# Mutating a minibinder against a fungal thioesterase domain

The starting design was a 75-residue minibinder with four strands and a helix. It had no reliably defined position on its target, a thioesterase domain-containing protein from Dikarya.

Target sequence: MAQPNLKDRRLEDYGYILEYRTRWSDNDQYAHMNNAIYYHLFDSIVNTYLIEKCGLVPKTSPLIGLVVSSYCQVPSDVLVPFLHRNSSRQFFAPVSFPDVLELGLRVNKLGSSSVSYEVGVFLKGESKPAAVGGYTHVFVGSESRKSTPMAQATREGLSKLLRPSGSNTAKL

Starting binder: GETLLDRRDYHVDADDGDYEIRIELYRDDDDPDLYSVEHYVYLNGEELPPSAFEQRDVPYSEARETYNFFVSRHQ

Structure prediction before any mutation:
């Protein structure tokens, strides 16, 4: 199965865009964005979309999404932070305060109880992504914790973001 | 080697199969200032492709934050 080249993603490949202003606390003590913050960004745009467009009501929803897989890929032209054993203070951060980001959301796969998201992280004003990642939710009953087909409103909202994985910015 | 400091396992029975999720936090045995987090997902016993997350050789606070993030998403 051919994998898309994620460094070639552009904002128009995503059906829902959320602006995020980085915070001082997003950086670790070495003035670079903590890698875990990317997953917080993914979680933020995904749950924003579920609440605003998919009928999710936090705290009272009978269904919740459990994360069963995740990934994050940084484009090859961005230096990956190294932690040198003799110099643990040397980091390269592709994103740092006070950057402003545009987060793009798409759905790559939509099953009966599962959905695979992709999130593109773009520095505002840049055409190439700073990071692309995502994860898969399995919807379960909030009490039973057994998988359950997603509600119709949820499926309808997510289907609007569904994109084939092989079609992106390549229009040659 | 590495010393395992913390581990959480989750089991999700979904329509497309049996998911097993494992999140682990390690300390480097050769450098006690370095820590790592591993996140594995299996479907019906087979590891899912490229969804695994690894964070290698970072300070404790960064590794603990990453570990806690994944743990909170499976509760």
């Amino acid at each position: 199965m051919a994998q898309p080249n994620l460094k070639d993603r552009r904002l128009e490949d995503y059906g829902y865009i959320l602006e995020y202003r980085t915070r001082w606390s997003d950086n670790d003590q070495y003035a670079h964005m903590n890698n875990a913050i990317y997953y917080h960004l993914f979680d933020s745009i995904v749950n924003t979309y579920l609440i605003e467009k998919c009928g999710l009501v936090p705290k009272t929803s009978p269904l919740i999404g459990l994360v069963v897989s995740s990934y994050c890929q940084v484009p090859s032209d961005v230096l990956v932070p190294f932690l040198h054993r003799n110099s643990s203070r040397q980091f390269f951060a592709p994103v740092s305060f006070p950057d402003v980001l545009e987060l793009g959301l798409r759905v790559n796969k939509l099953g009966s109880s599962s959905v695979s998201y992709e999130v593109g992280v773009f520095l505002k004003g840049e055409s190439k992504p700073a990071a692309v990642g995502g994860y898969t939710h399995v919807f379960v009953g909030s009490e039973s914790r057994k998988s359950t087909p997603m509600a119709q409103a949820t499926r309808e909202g997510l289907s609007k973001l569904l994109r084939p994985s092989g079609s992106n910015t390549a229009k040659l | 080697g590495e010393t395992l400091l913390d581990r959480r396992d989750y089991h999700v029975d979904a329509d497309d199969g049996d998911y097993e999720i494992r999140i682990e936090l390690y300390r480097d045995d050769d450098d006690p200032d370095l820590y790592s987090v591993e996140h594995y997902v299996y479907l019906n016993g087979e590891e899912l492709p490229p969804s695994a997350f690894e964070q290698r050789d970072v300070p404790y606070s960064e590794a603990r934050e990453t570990y806690n993030f994944f743990v909170s998403r499976h509760q």

All structures and binding effects described here, however plausible, were computed and not measured. Each variant was made from, and compared with, the best design so far, called the incumbent.

## Pro50Met

The Pro50Met variant was predicted to bind the target better. With methionine in this binder loop, a defined pose emerged, in which Met50 brushed the target's Ser70 and Tyr71. Such light contact hardly explained the gain, though replacing proline may also have freed the loop's backbone. This variant became the incumbent.

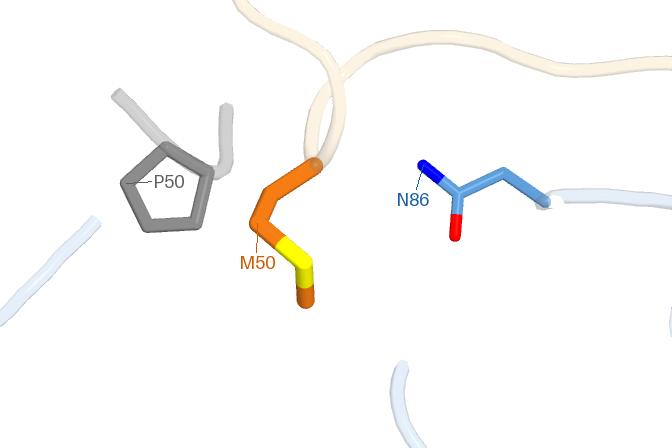
Pro50Met near target Asn86, with the old side chain gray, the new one orange and target residues blue. Each close-up shows one of several predicted models, with close polar atoms joined by dashes; the text counts only contacts that most of the models share.

## Glu54Thr/Gln55Phe

Introduced into the incumbent, Glu54Thr/Gln55Phe produced a large loss in predicted binding. On the binder's fourth strand, Glu54 had made a backbone hydrogen bond to target Asn35, while Gln55 had grazed Asn34, Asn35 and Ser88. The variant had no dependable pose. Phenylalanine may suit those polar neighbors poorly, but the paired mutations could not be judged separately.

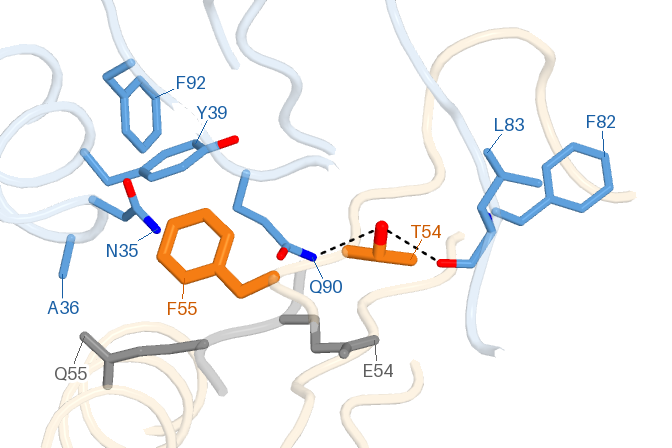
Glu54Thr/Gln55Phe, with target residues including Asn35, Ala36, Tyr39 and Gln90.

## Val12Ser/Glu62Ile

Val12Ser/Glu62Ile was a predicted setback. Val12, on the binder's first strand, had nestled against the target's Leu66, Val68 and Val138, whereas the small, polar serine only skimmed Leu66 and Arg145. In the helix, Glu62Ile removed a like-charge approach to target Asp28 but also a hydrogen bond to Asn34. The pose shifted, and binder Asp15 and Ser51 lost hydrogen bonds, although Asp15 found another. Either mutation could have been responsible.

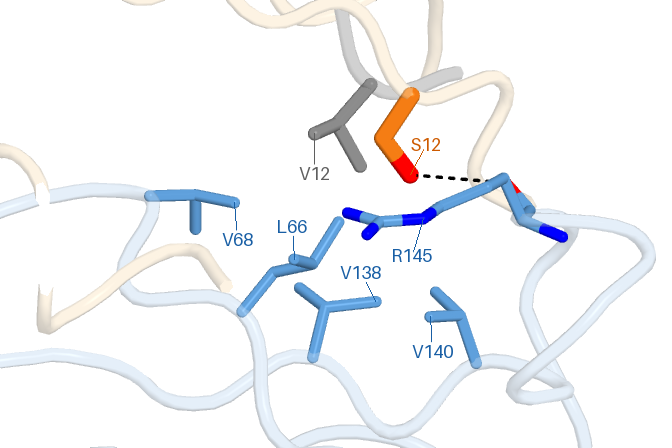
Val12Ser, with target Leu66, Val68, Val138, Val140 and Arg145.

## Val12Met

Val12Met in the binder gave a design predicted to be far poorer than the incumbent. Valine's packing against target Leu66, Val68 and Val138 gave way to an uncertain pose. Methionine is also hydrophobic, so the site appeared to need valine's compact shape, and perhaps its preference for strands.

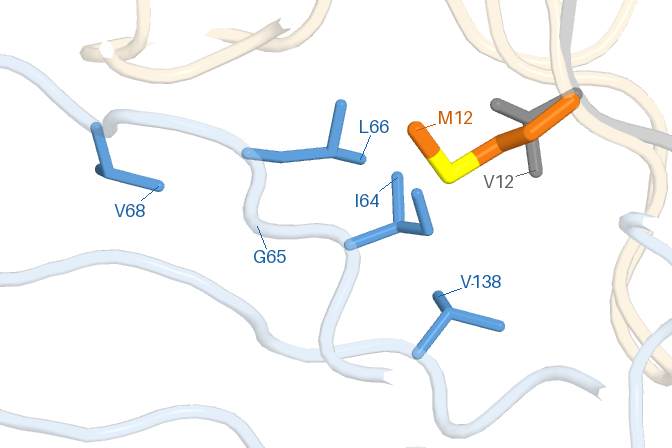
Val12Met, with target Ile64, Gly65, Leu66, Val68 and Val138.

## Gln55Leu

With Gln55Leu, the target was expected to be held far more weakly. The binder's glutamine had only lightly touched target Asn34, Asn35 and Ser88, yet leucine left the binder without a settled position. Both hydrophobic replacements tried here accompanied large losses, suggesting that this polar rim preferred a polar neighbor.

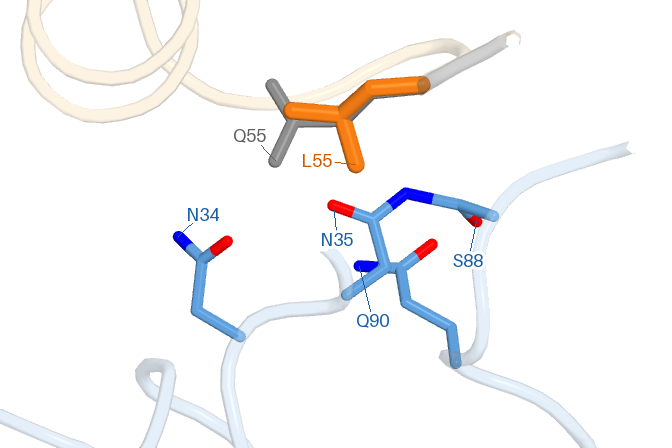
Gln55Leu laid onto the earlier design's pose, with target Asn34, Asn35, Ser88 and Gln90.

## Leu48Phe/Phe70Asp

The Leu48Phe/Phe70Asp variant probably bound worse, according to the prediction. Binder Leu48, in a loop, had just reached target Ser69, and binder Phe70, in the helix, had rested against target Tyr39. No reliable pose remained. Exchanging an aromatic partner for a short, charged side chain was a plausible cause, but the bulkier residue at 48 could also have contributed.

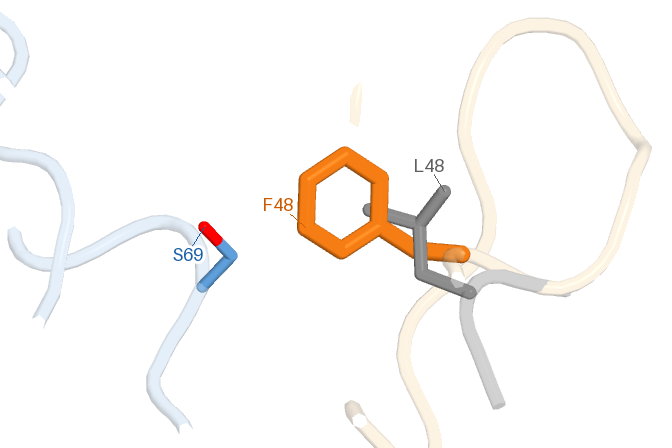
Leu48Phe laid onto the earlier design's pose, with target Ser69.

## Tyr19Phe

Tyr19Phe produced a steep fall in predicted binding. Tyr19, on the binder's second strand, had leaned on target Val68, and the phenylalanine variant could not be placed with confidence. Since only a hydroxyl was removed, that packing did not explain the result. The hydroxyl may have supported the binder's own structure.

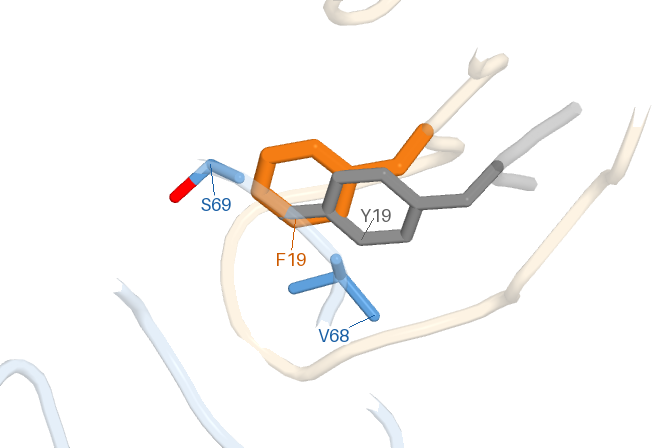
Tyr19Phe, with target Val68 and Ser69.

## Gln75Asp

Gln75Asp amounted to a neutral change in the prediction. The binder's terminal glutamine had grazed target Ile64, Leu66 and Arg145, while aspartate hydrogen-bonded to Arg145 through its backbone. A backbone bond needs no particular side chain, which may be why the added charge brought no advantage. Gln75 was retained.

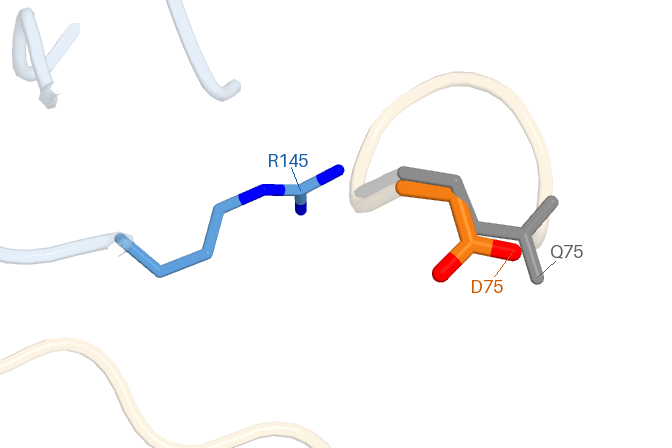
Gln75Asp, with target Arg145.

## Arg56Asn

Arg56Asn was predicted to give a poorer binder than the incumbent. Arg56, on the binder's fourth strand, had no persistent contact with the target, yet the asparagine variant lacked a clear pose. The contacts offered no explanation, though asparagine's weaker preference for strands might have mattered.

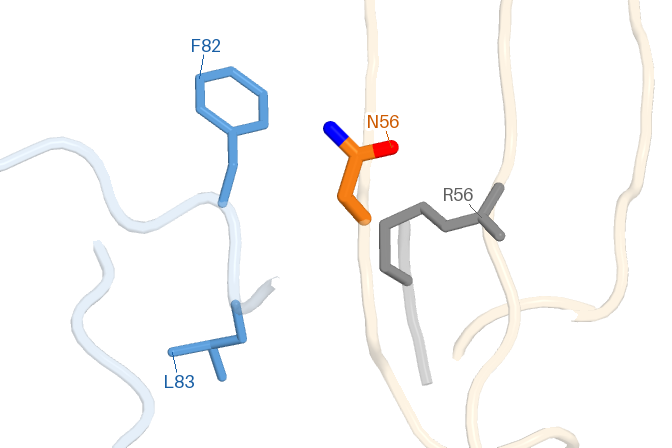
Arg56Asn, with target Phe82 and Leu83.

## Asp15Glu

With Asp15Glu, the modelled hold on the target tightened. Asp15, in a binder loop, had hydrogen-bonded to target Ser112 and Ser113. Glutamate kept the bond to Ser112, while binder Glu62 lost its bond to target Asn34. The longer acid may have reached the serine-rich loop more comfortably, but the contacts alone did not account for the gain. This variant became the incumbent.

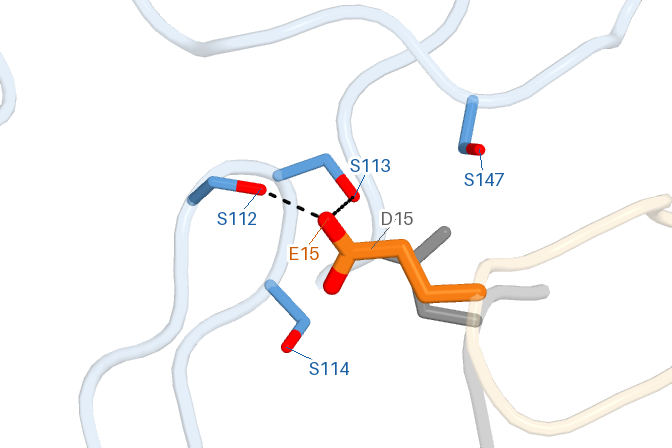
Asp15Glu, with target Ser112, Ser113, Ser114 and Ser147.

## Arg73Ala

The Arg73Ala variant was computed to bind far worse. From the binder's helix, Arg73 had formed a salt bridge with target Asp43, hydrogen-bonded to Ser70, and met Val67 through both packing and a bond between backbones. Alanine offered neither the charge nor the reach, and the pose became uncertain. The arginine appeared to be an anchor.

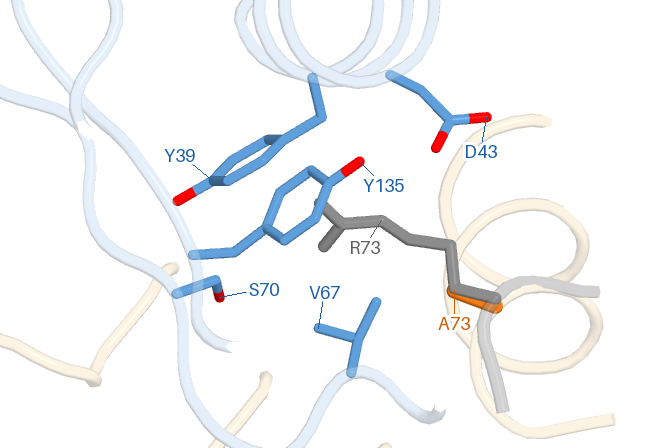
Arg73Ala, with target Tyr39, Asp43, Val67, Ser70 and Tyr135.

## Phe53Arg

Introducing Phe53Arg lowered predicted binding. Phe53, on the binder's fourth strand, had lain against target Asn35 and Tyr39, but arginine found no lasting partner. The pose moved, and binder Arg73 lost its packing against target Val67 and its bond to Ser70. A flat, nonpolar ring seemed to suit this helical surface better than a flexible, charged chain.

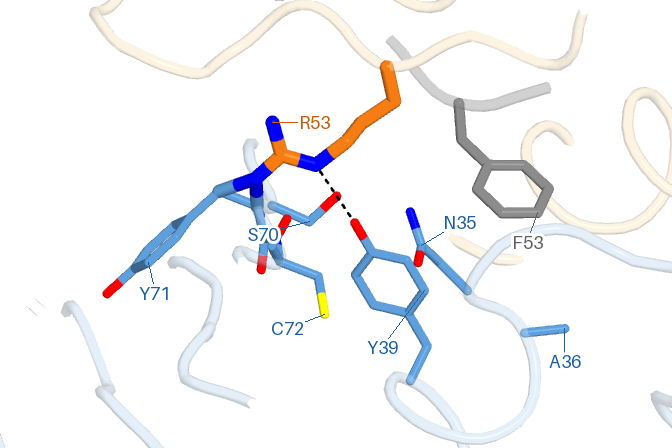
Phe53Arg, with target residues including Asn35, Ala36 and Tyr39.

## Pro59Ala

Pro59Ala was a major predicted setback. Pro59, in the loop leading into the binder's helix, had made no regular contact with the target, yet with alanine the pose was no longer well defined. Interface contacts could not account for this. Proline's rigidity may have helped to position the helix.

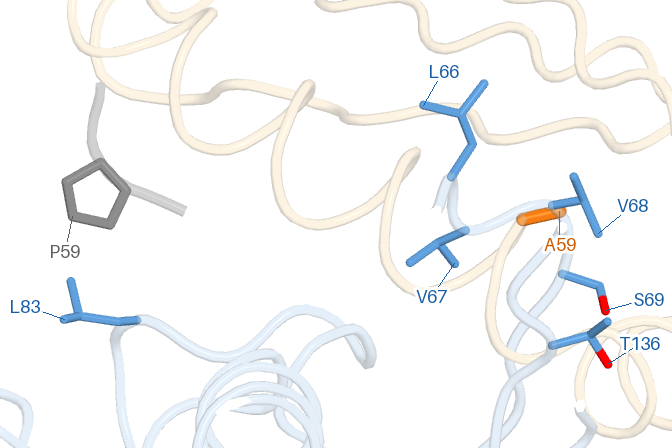
Pro59Ala laid onto the earlier design's pose, with target residues including Leu66, Val67, Val68 and Ser69.

## His39Arg

His39Arg was expected to make a better binder than the incumbent. His39, on the binder's third strand, had made no consistent target contact, whereas the longer arginine hydrogen-bonded to both the backbone and the side chain of target Ser70. As the pose adjusted, binder Phe53 gained packing against target Ala36, Glu15 bonded to the backbone of Ser114, and Glu62 recovered its bond to Asn34. These gains apparently outweighed the losses, which included binder Arg73's bond to Ser70. The variant became the incumbent.

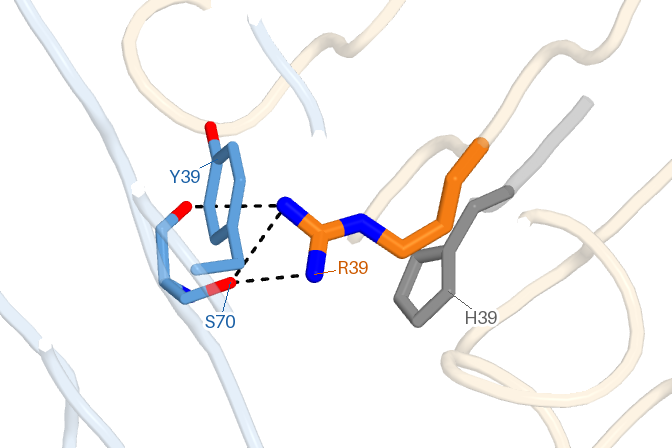
His39Arg, with target Tyr39 and Ser70.

## Asp16Glu

With Asp16Glu, the target was predicted to be held about as tightly as before. Asp16, in a binder loop, had lacked a stable partner, and glutamate reached far enough to hydrogen-bond to target Ser114. However, neighboring Glu15 lost bonds to target Ser112 and Ser114, so the exchange seemed to cancel out. The incumbent was unchanged.

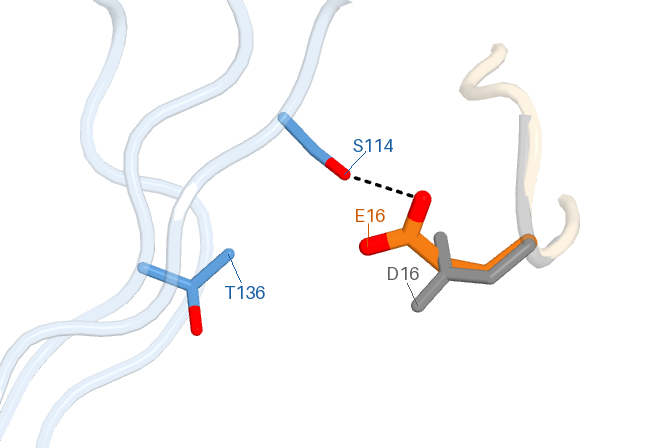
Asp16Glu, with target Ser114 and Thr136.

## Tyr10Asp

The Tyr10Asp variant was modelled as binding worse. Tyr10, on the binder's first strand, had skimmed target Arg145, and aspartate made no lasting contact despite its complementary charge. Elsewhere, binder Met50 lost its packing against target Gln73, as did binder His74 against Val68. The short acid, poorly suited to strands, may have unsettled the wider interface.

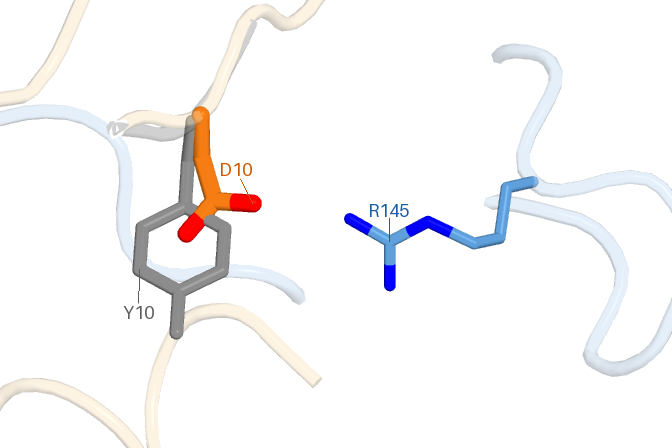
Tyr10Asp, with target Arg145.

## Asp16Glu/His74Val

Introduced together, Asp16Glu/His74Val produced a gain in predicted binding. Binder Glu16 again bonded to target Ser114. At the end of the binder's helix, His74 had packed against target Val67 and Val68 and hydrogen-bonded to the backbone of Val67, whereas valine kept only the packing against Val67. Binder Ser51 gained a bond to target Ser69, and Glu15 gained packing against Ser114 while losing a bond to Ser112.

Because Asp16Glu alone had been neutral, the gain pointed to His74Val, at least in this combination. A compact, nonpolar side chain may have fitted the target's hydrophobic strand more easily. Both mutations were carried forward.

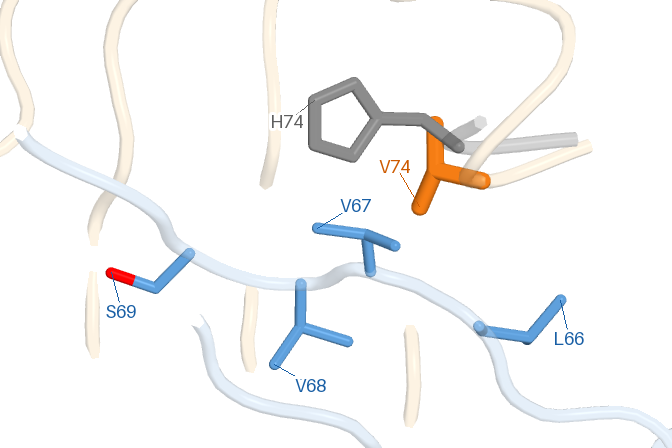
His74Val, with target Leu66, Val67, Val68 and Ser69.

## The best design

The best design carried Asp15Glu/Asp16Glu/His39Arg/Pro50Met/His74Val. It had a confidently modelled interface and was predicted to bind far better than the start.

Final binder: GETLLDRRDYHVDAEEGDYEIRIELYRDDDDPDLYSVERYVYLNGEELPMSAFEQRDVPYSEARETYNFFVSRVQ

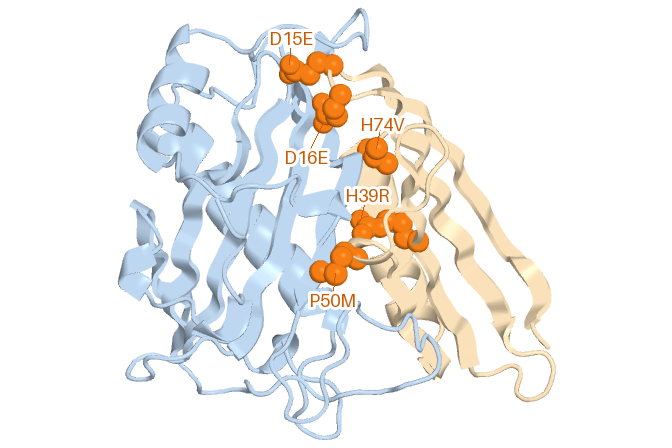
The final complex, with the target pale blue, the binder pale orange and the mutated side chains as orange spheres.

## What the target wants from a binder

The predictions favored nonpolar cover for the target's Leu66, Val67, Val68 and Val138, supplied by compact valines at binder positions 12 and 74, together with Tyr19 and Ile21. Around target Tyr39, they favored aromatic rings, provided by binder Phe53, Phe69 and Phe70. Binder Met50 extended the packing to target Tyr71, Gln73 and Leu172.

Among polar contacts, the predictions favored long side chains: binder Arg73 for the salt bridge to target Asp43, Arg39 for hydrogen bonds to Ser70, and Glu15 for the serines from 112 to 114.

They disfavored a longer side chain at binder position 12, hydrophobic residues at 55, arginine at 53, aspartate at 10 and removal of the arginine side chain at 73. They also favored keeping Tyr19's hydroxyl, Arg56 and Pro59, whose importance was not apparent from target contacts.